Researcher: The target is the HTH lysR-type domain-containing protein from Fructilactobacillus lindneri.

Target sequence: MKVRNLEYFEKLIELKNFSSVADYFNVGQPAISMGIRRLEEDTGHELIIHNSKHNIVILTPAGMILHKHAKVLINQLTEFNNKVSQEL

Starting minibinder: MSLIELYKLLGPNSEEVADKYFAKVVEIFKKEGDDDDEVDEALQYAVYAVFLYKKLGKKEEVKKIINILKKRLGEKDEVVKAIEKMIER

In silico complex, binder last:
Amino acid sequence: MKVRNLEYFEKLIELKNFSSVADYFNVGQPAISMGIRRLEEDTGHELIIHNSKHNIVILTPAGMILHKHAKVLINQLTEFNNKVSQEL
Amino acid sequence: MSLIELYKLLGPNSEEVADKYFAKVVEIFKKEGDDDDEVDEALQYAVYAVFLYKKLGKKEEVKKIINILKKRLGEKDEVVKAIEKMIER
Repeated sequence: MKVRNLEYFEKLIELKNFSSVADYFNVGQPAISMGIRRLEEDTGHELIIHNSKHNIVILTPAGMILHKHAKVLINQLTEFNNKVSQEL
Repeated sequence: MSLIELYKLLGPNSEEVADKYFAKVVEIFKKEGDDDDEVDEALQYAVYAVFLYKKLGKKEEVKKIINILKKRLGEKDEVVKAIEKMIER
């Protein structure tokens, strides 16, 4: 589970638009979509229901649970990555 | 979304919260015009209500919400189908 993908997920909840998230992170929209798909693989659950026809972004129940824990996960993963970099 | 709203979805007052979300779906869809932001909001409330009603064993309320979504968006709507598939798990 990568910090960057959690950040994409959190920003998508805020902006509710894949293009807006891609602009915010200065990346292509496929990077956002791929990041969300990777989170879904990591958790074994769908997190987002999206349909480009309606430009609709909906959290699943698993997505709601991940959102509740996302800030703590981001902080702990960032701290782990920093500690590894400092000691190796 | 506030932590209080998240706790309501997972807390002991699930039926009261589900009823409030169902009422919001009905309120939004009562309007004759469709704003994409209002449709998004109604669908998010519908997902929350369906999840809570399913957890409570309230199968008839789940059916009512799904029928409202189908009537407003169409029986073949891909978001409605995704919500139905999510519930089957």

Every structure and binding outcome here is computed rather than measured.

What do the binder mutations p.Leu6Ile, in helix 1, and p.Val39Ile and p.Asp40Glu, in helix 3, do?

Modeller: The starting binder cannot be placed reliably, so its contacts are unknown. The set is predicted to be beneficial and becomes the parent sequence. Ile6 meets target Met64, and Ile39 target Ile56. Glu40 lies against target Lys16, Ile56 and Val57, forming a salt bridge to the lysine and a hydrogen bond to the valine's backbone. Glutamate's extra reach may help, though no mutation is isolated.

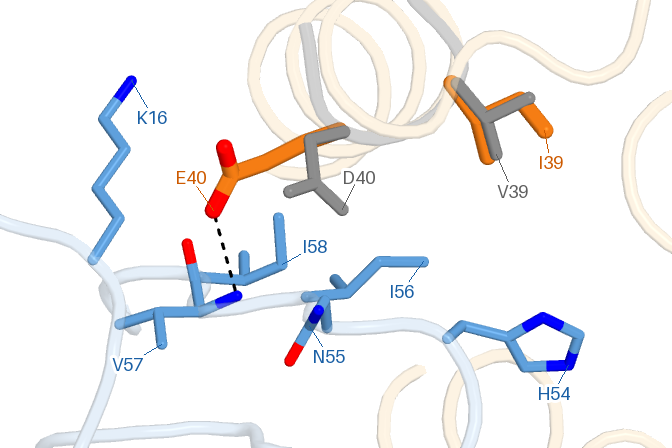
Binder p.Asp40Glu and p.Val39Ile near target Lys16, Ile56 and Val57, with old side chains gray, new ones orange and target residues blue. Only one of the repeated predictions is pictured each time, with dashes for its possible hydrogen bonds; the discussion ignores those that don't recur across predictions.

Researcher: What about p.Glu15Pro in helix 2, with p.Ala46Gly, p.Val47Leu and p.Phe51His in helix 3?

Modeller: Val47 touches target Ile58 and Phe51 target Pro61; the others make no lasting contact. This combination is predicted to stabilize the complex and is carried forward. Leu47 and His51 keep those partners, while binder Leu10, Tyr48 and Glu78 gain contacts with target Met64, Pro61 and Ser52, respectively. The larger leucine may settle the helix better on this hydrophobic surface.

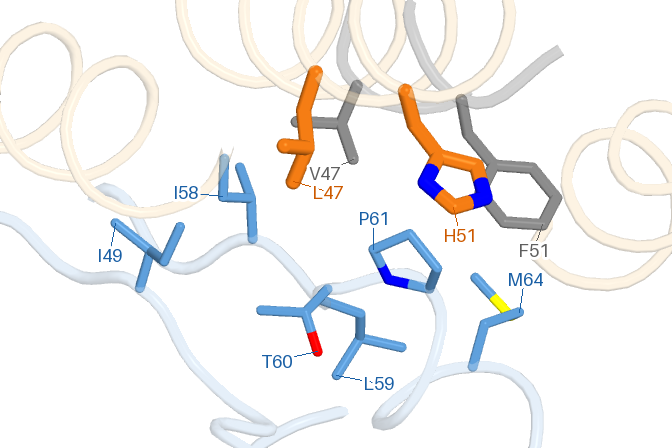
Binder p.Val47Leu and p.Phe51His near target Ile58 and Pro61.

Researcher: And p.Leu10Tyr, p.Glu40Arg, p.Leu43Ala and p.Ala82Arg?

Modeller: Leu10 touches target Met64, Glu40 pairs with target Lys16, Leu43 covers target Ile56 and Ile58, and Ala82, in helix 5, meets target Ile49. The round is predicted to be deleterious, so the parent sequence stays. No reliable binding arrangement emerges. Shrinking Leu43 and putting arginine at 82 could both disrupt packing against the target's strand isoleucines.

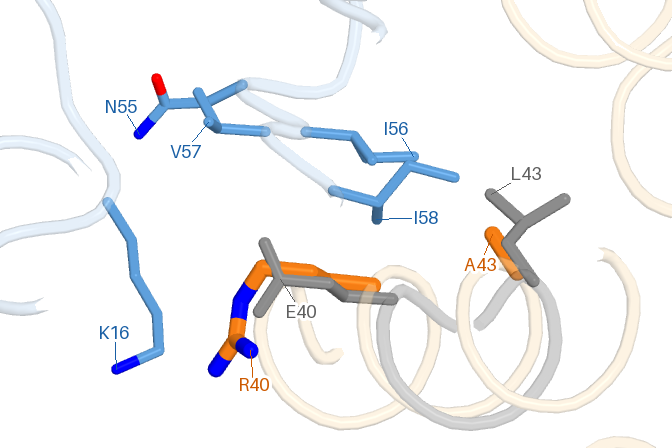
Binder p.Glu40Arg and p.Leu43Ala beside target Lys16, Ile56 and Ile58.

Researcher: How do p.Leu3Tyr, p.Leu47Tyr, p.Tyr48Leu and p.Glu78Gln fare?

Modeller: Leu3 touches target His67, and Leu47 target Ile58. Tyr48 rests on target Pro61 and Met64 and hydrogen-bonds to the Leu59 backbone; Glu78 bonds to target Ser52. The predicted effect is neutral, and the set is not kept. Tyr3 adds target Lys68 and Tyr47 spreads onto target Ile49, Thr60 and Pro61, but Leu48 retains only Met64. Gains and losses may cancel.

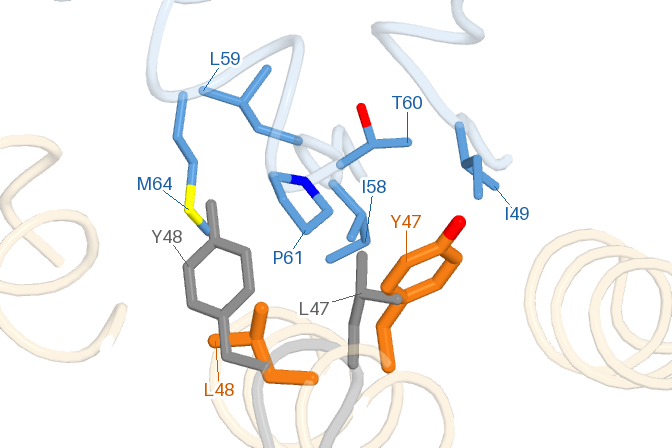
Binder p.Leu47Tyr and p.Tyr48Leu near target Ile58, Pro61 and Met64.

Researcher: What follows from p.Ile6Asp, p.Leu43Val, p.Val79Tyr and p.Ala82Tyr?

Modeller: Ile6 contacts target Met64, Leu43 and Ala82 the strand isoleucines, and Val79 target Ile49, His50 and Asn51. This variant is expected to be a weaker binder and is dropped. Its position on the target is uncertain. A charge beside methionine, a shortened residue 43 or crowding by the tyrosines could each be responsible.

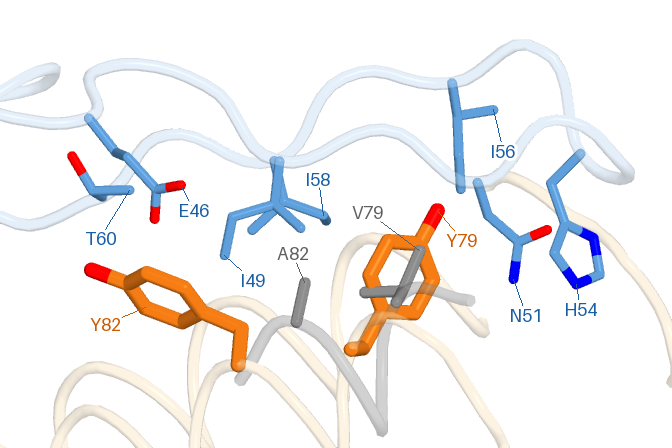
Binder p.Val79Tyr and p.Ala82Tyr near target Ile49, Asn51 and Ile58.

Researcher: What about p.Tyr7Val, p.Asp36Ser, p.Glu78Leu and p.Met86Lys?

Modeller: Tyr7 lies against target Met64 and Lys68, Asp36 grazes target Asn55 and Ile56, Glu78 bonds to target Ser52, and Met86 covers target Thr60 and Pro61. The mutations are predicted to be damaging and are set aside. Lys86 gains a salt bridge with target Glu46, but Val7 loses Lys68 and Leu78 cannot keep the hydrogen bonds. The new charge pair apparently fails to offset the losses.

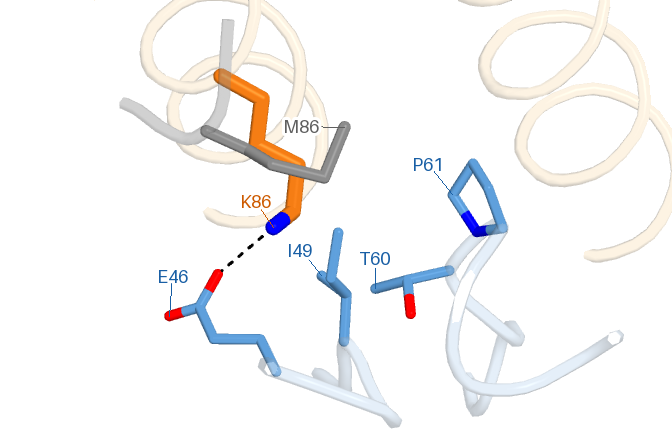
Binder p.Met86Lys with target Glu46, Ile49, Thr60 and Pro61.

Researcher: And p.Val62Ala in helix 4, with p.Lys81Gln and p.Ile87Val in helix 5?

Modeller: None of these positions contacts the target consistently. The changes are predicted to be tolerated, without benefit, and the parent sequence stands. The new residues also stay off the interface, which may explain it, although binder Arg89 picks up a salt bridge with target Glu46.

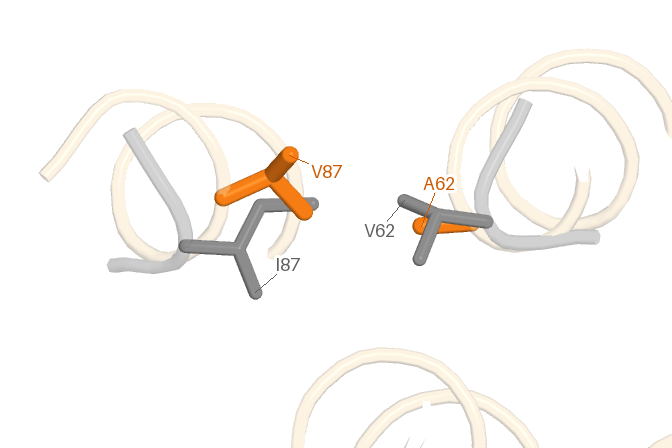
Binder p.Val62Ala and p.Ile87Val, with no target residue near enough to draw.

Researcher: What happens with p.Leu3Tyr, p.Asp36Pro, p.Ile39Ser and p.Val79His?

Modeller: Leu3 touches target His67, Asp36 and Ile39 brush target Ile56, and Val79 sits against target Ile49, His50 and Asn51. This round is predicted to destabilize the complex severely and is discarded. The binder has no dependable placement. Histidine may be too large and polar for the valine's site, and proline and serine could unsettle helix 3.

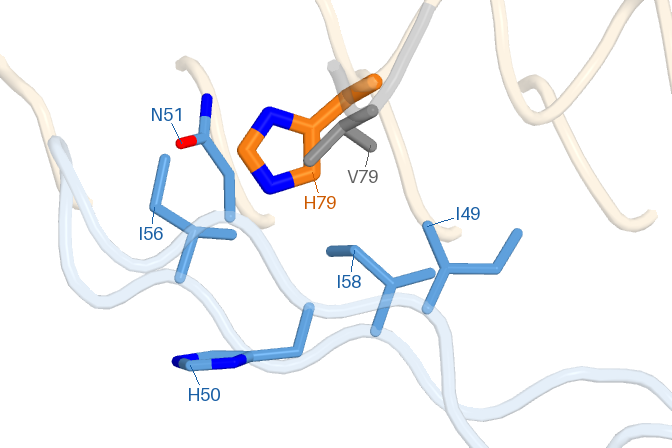
Binder p.Val79His beside target Ile49, His50 and Asn51.

Researcher: How about p.Leu10Arg, p.Tyr48Gln and p.Glu78Ser?

Modeller: Leu10 and Tyr48 share target Met64, while Tyr48 and Glu78 hydrogen-bond to target Leu59 and Ser52, respectively. The trio is predicted to be neutral and is not adopted. Arg10 leaves the interface, Gln48 keeps only Met64, and Ser78 skims target His50 and Asn51. Those hydrogen bonds and the leucine's packing therefore seem dispensable in this background.

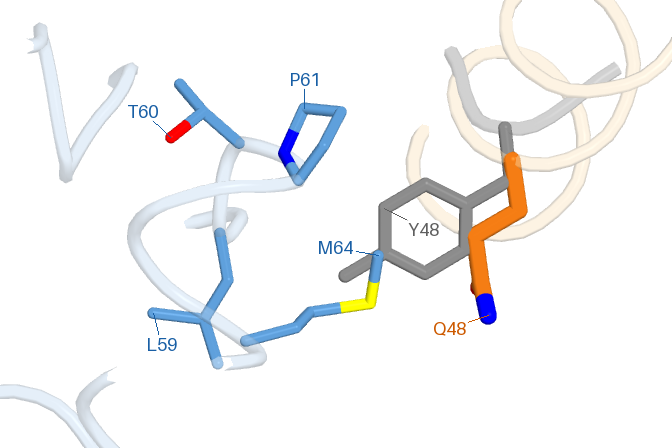
Binder p.Tyr48Gln near target Leu59, Pro61 and Met64.

Researcher: What do p.Ile4Asp, p.Lys8Asn, p.Tyr48Ile and p.Ile87Val do?

Modeller: Only Tyr48 has steady partners, target Leu59, Pro61 and Met64. The set is predicted to be advantageous and becomes the parent sequence. Ile48 rests on Met64, binder Leu47 gains target Thr60, and binder Glu78 loses its bonds to target Ser52. A compact hydrophobic residue at 48 may let helix 3 sit better, but the contacts do not clearly explain the gain.

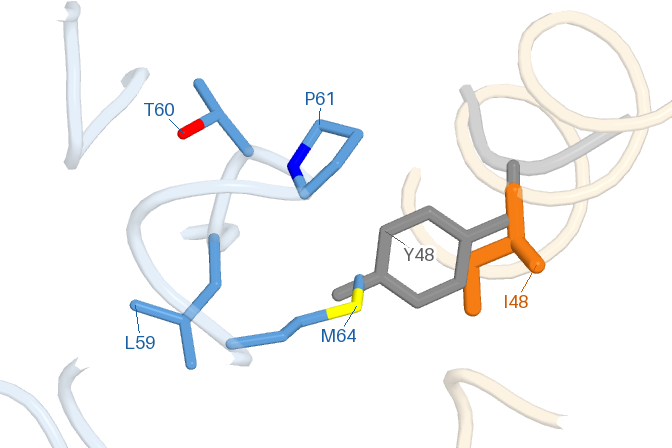
Binder p.Tyr48Ile near target Thr60, Pro61 and Met64.

Researcher: And p.Leu10Ser, p.Glu40Leu, p.Ile48Thr and p.Met86Tyr?

Modeller: Leu10 now covers target Pro61, Met64 and Ile65, with Ile48 also on Met64 and Met86 on Pro61; Glu40 holds target Lys16 and Val57. A weaker binder is expected, so nothing carries forward. Ser10 hydrogen-bonds to target Lys68 and Tyr86 keeps Pro61, but Leu40 loses the salt bridge and backbone bond, and Thr48 hardly reaches Met64. Thinner hydrophobic cover on the target helix may contribute.

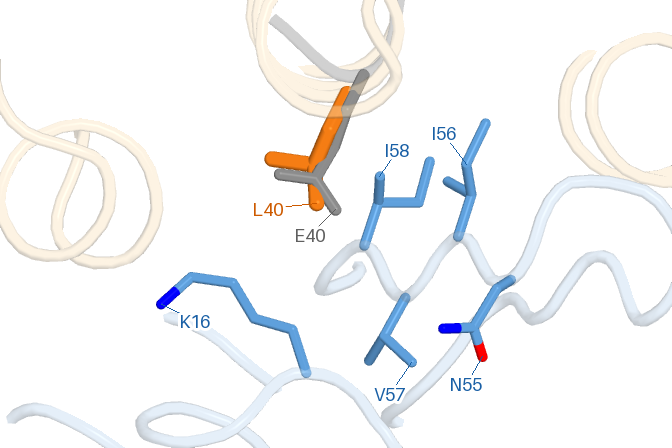
Binder p.Glu40Leu beside target Lys16, Ile56 and Val57.

Researcher: What about p.Leu10Arg, p.Glu40Gln and p.Asp77Tyr?

Modeller: Leu10 and Glu40 have those same partners, and Asp77, in a loop, grazes target Asn51. Together the mutations are predicted to be deleterious and are not retained. Arg10 loses the leucine's packing, Gln40 keeps the backbone bond without the salt bridge, and Tyr77 reaches target His54 and Ile56. Since Arg10 is tolerated in an earlier round, the cost may reflect combined losses or the tyrosine.

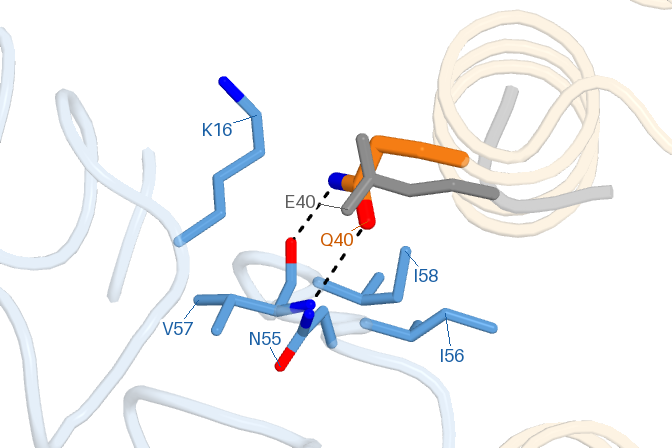
Binder p.Glu40Gln beside target Lys16 and Val57.

Researcher: How do p.Met1Arg, p.Leu10Phe, p.Leu43Ile and p.Gln44Met fare?

Modeller: Met1 brushes target Lys16, Leu10 covers the target's Met64 patch, and Leu43 meets target Ile56 and Ile58. Gln44 touches Ile58 too and hydrogen-bonds to the target's Leu59 backbone. The round is predicted to be highly damaging and is rejected. No trustworthy arrangement remains. Methionine cannot replace glutamine's hydrogen bond, and isoleucine's branching or phenylalanine's bulk may fit poorly.

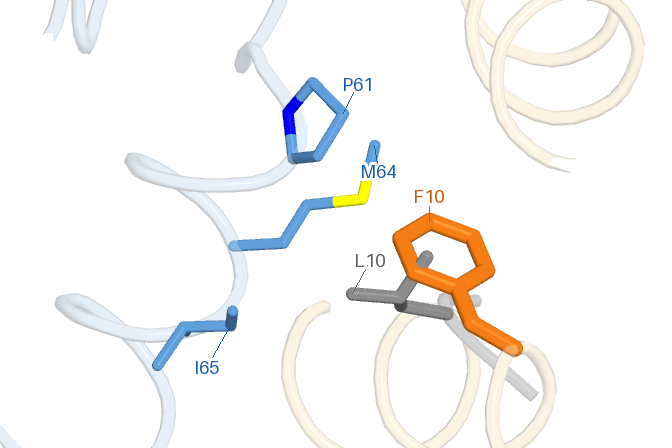
Binder p.Leu10Phe, overlaid on the parent sequence's pose, near target Pro61, Met64 and Ile65.

Researcher: What follows from p.Pro12Ala, p.Tyr21Leu, p.Leu52Ile and p.Ile68Leu?

Modeller: These sit in a loop and helices 2, 3 and 4, all without lasting target contact. The variant is expected to be a stronger binder and becomes the parent sequence. The new residues remain off the interface, but binder Leu3, Asp4 and Ile6 now engage target Leu59, Lys68 and Met64, respectively, Asp4 through a salt bridge. Binder Leu47 and Met86 lose some contact around target Pro61. Internal repacking may reposition helix 1.

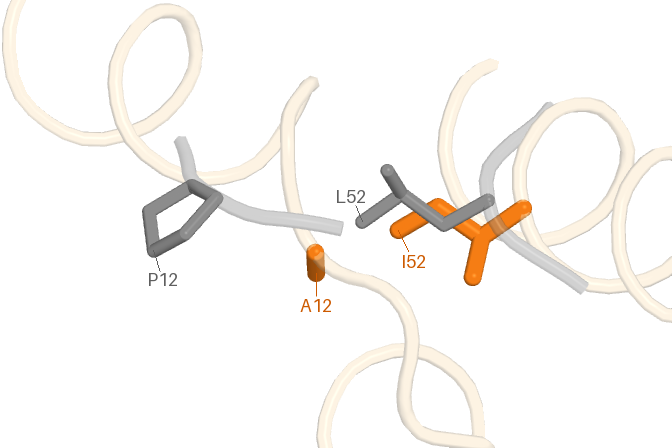
Binder p.Pro12Ala and p.Leu52Ile, with no target residue close enough to show.

Researcher: And p.Ile6Leu, p.Glu40Arg, p.Ile48Val and p.Asp77Thr?

Modeller: Both isoleucines touch target Met64, Glu40 bonds to target Lys16 and Val57, and Asp77 skims target Asn51. This set is predicted to be neutral, leaving the parent sequence unchanged. Arg40 loses both polar bonds but still lies along target Lys16, Ile56 and Val57, while binder Leu47 regains target Thr60 and Pro61. Packing may compensate, so the salt bridge does not appear essential.

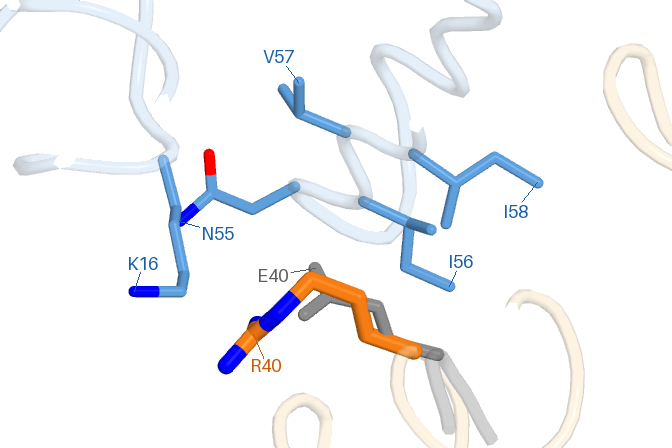
Binder p.Glu40Arg beside target Lys16, Ile56 and Val57.

Researcher: What happens with p.Glu40Gln, p.Glu78Phe and p.Val79Ser?

Modeller: Glu40 pairs with target Lys16, Glu78 again bonds to target Ser52, and Val79 nestles among target Ile49, His50, Asn51 and Ile58. The mutations are predicted to destabilize the complex greatly and are dropped. Gln40 loses the salt bridge, Phe78 leans on His50 and Asn51, and Ser79 only hydrogen-bonds to Asn51. Losing valine's hydrophobic fit is a plausible cause, though not an isolated one.

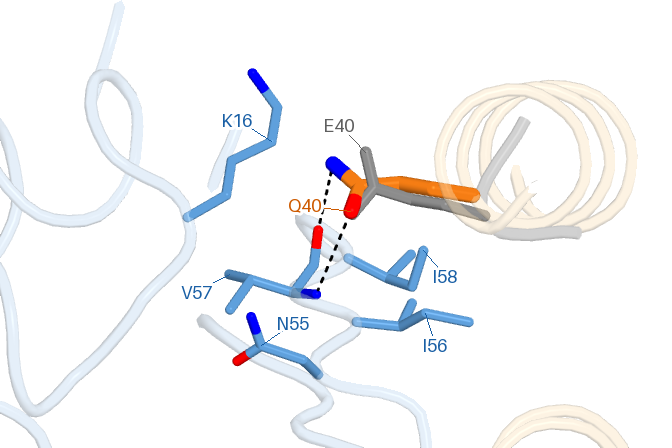
Binder p.Glu40Gln near target Lys16, Ile56 and Val57.

Researcher: How about p.Asp36Ser, p.Leu43Ala, p.Leu47Phe and p.Arg89Gln?

Modeller: Asp36 touches target His54, both leucines press on target Ile58, and Arg89 grazes target Glu46. A much weaker binder is expected, and the parent sequence stays. Ser36 bonds to the His54 backbone, Ala43 still touches Ile58, Phe47 extends to target Thr60 and Pro61, and Gln89 has no steady partner. Binder Ile39, Ile48 and Val79 each lose contact area, suggesting that shrinking one leucine and enlarging the other shifts helix 3.

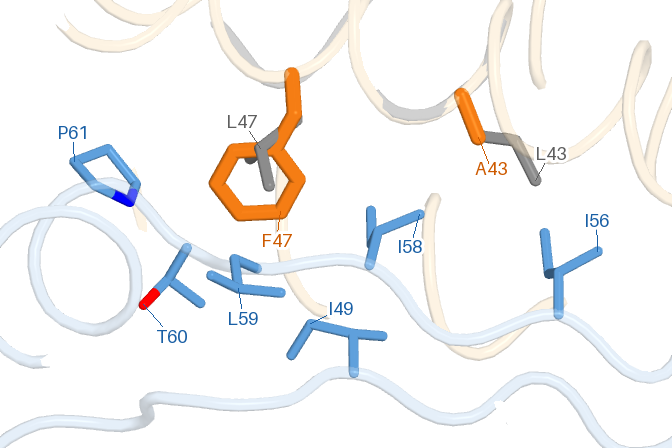
Binder p.Leu47Phe and p.Leu43Ala near target Ile56, Ile58 and Pro61.

Researcher: Which design comes out best overall?

Modeller: The one combining the mutations of rounds 1, 2, 10 and 14, which is predicted to be a far stronger binder than the start, with a confidently modelled interface.

Final minibinder: MSLDEIYNLLGANSPEVADKLFAKVVEIFKKEGDDDDEIEEALQYGLIAVHIYKKLGKKEEVKKIINLLKKRLGEKDEVVKAIEKMVER

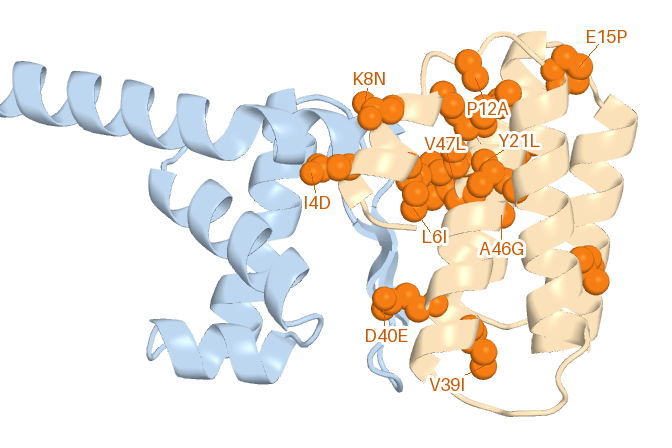
The whole final complex, with the target pale blue, the binder pale orange and side chains that differ from the start as orange spheres.

Researcher: What does this target want from a binder?

Modeller: The predictions favor well-fitted hydrophobic cover on two target surfaces. On the strands carrying Ile49, Ile56 and Ile58, that means aliphatic binder residues: Ile39, Leu43, Leu47, Val79 and a small Ala82. On the target helix around Pro61 and Met64, it means binder Ile6, Tyr7, Leu10 and a compact Ile48, with His51 alongside and Met86 on nearby target Thr60.

They also favor polar side chains that reach the target backbone, binder Glu40 to Val57 and Gln44 to Leu59. Acidic binder residues at 40 and 4 complement target Lys16 and Lys68, although arginine at 40 is tolerated in one combination. Binder positions 48 and 78 accept several side chains, and changes away from the interface can help.

The predictions argue most against replacing Leu43 or putting polar or bulky residues at 79 or 82. Every round that does so fares worse, as do those altering Asp36 or Met86. Because the mutations always come in groups, each of these preferences remains an inference.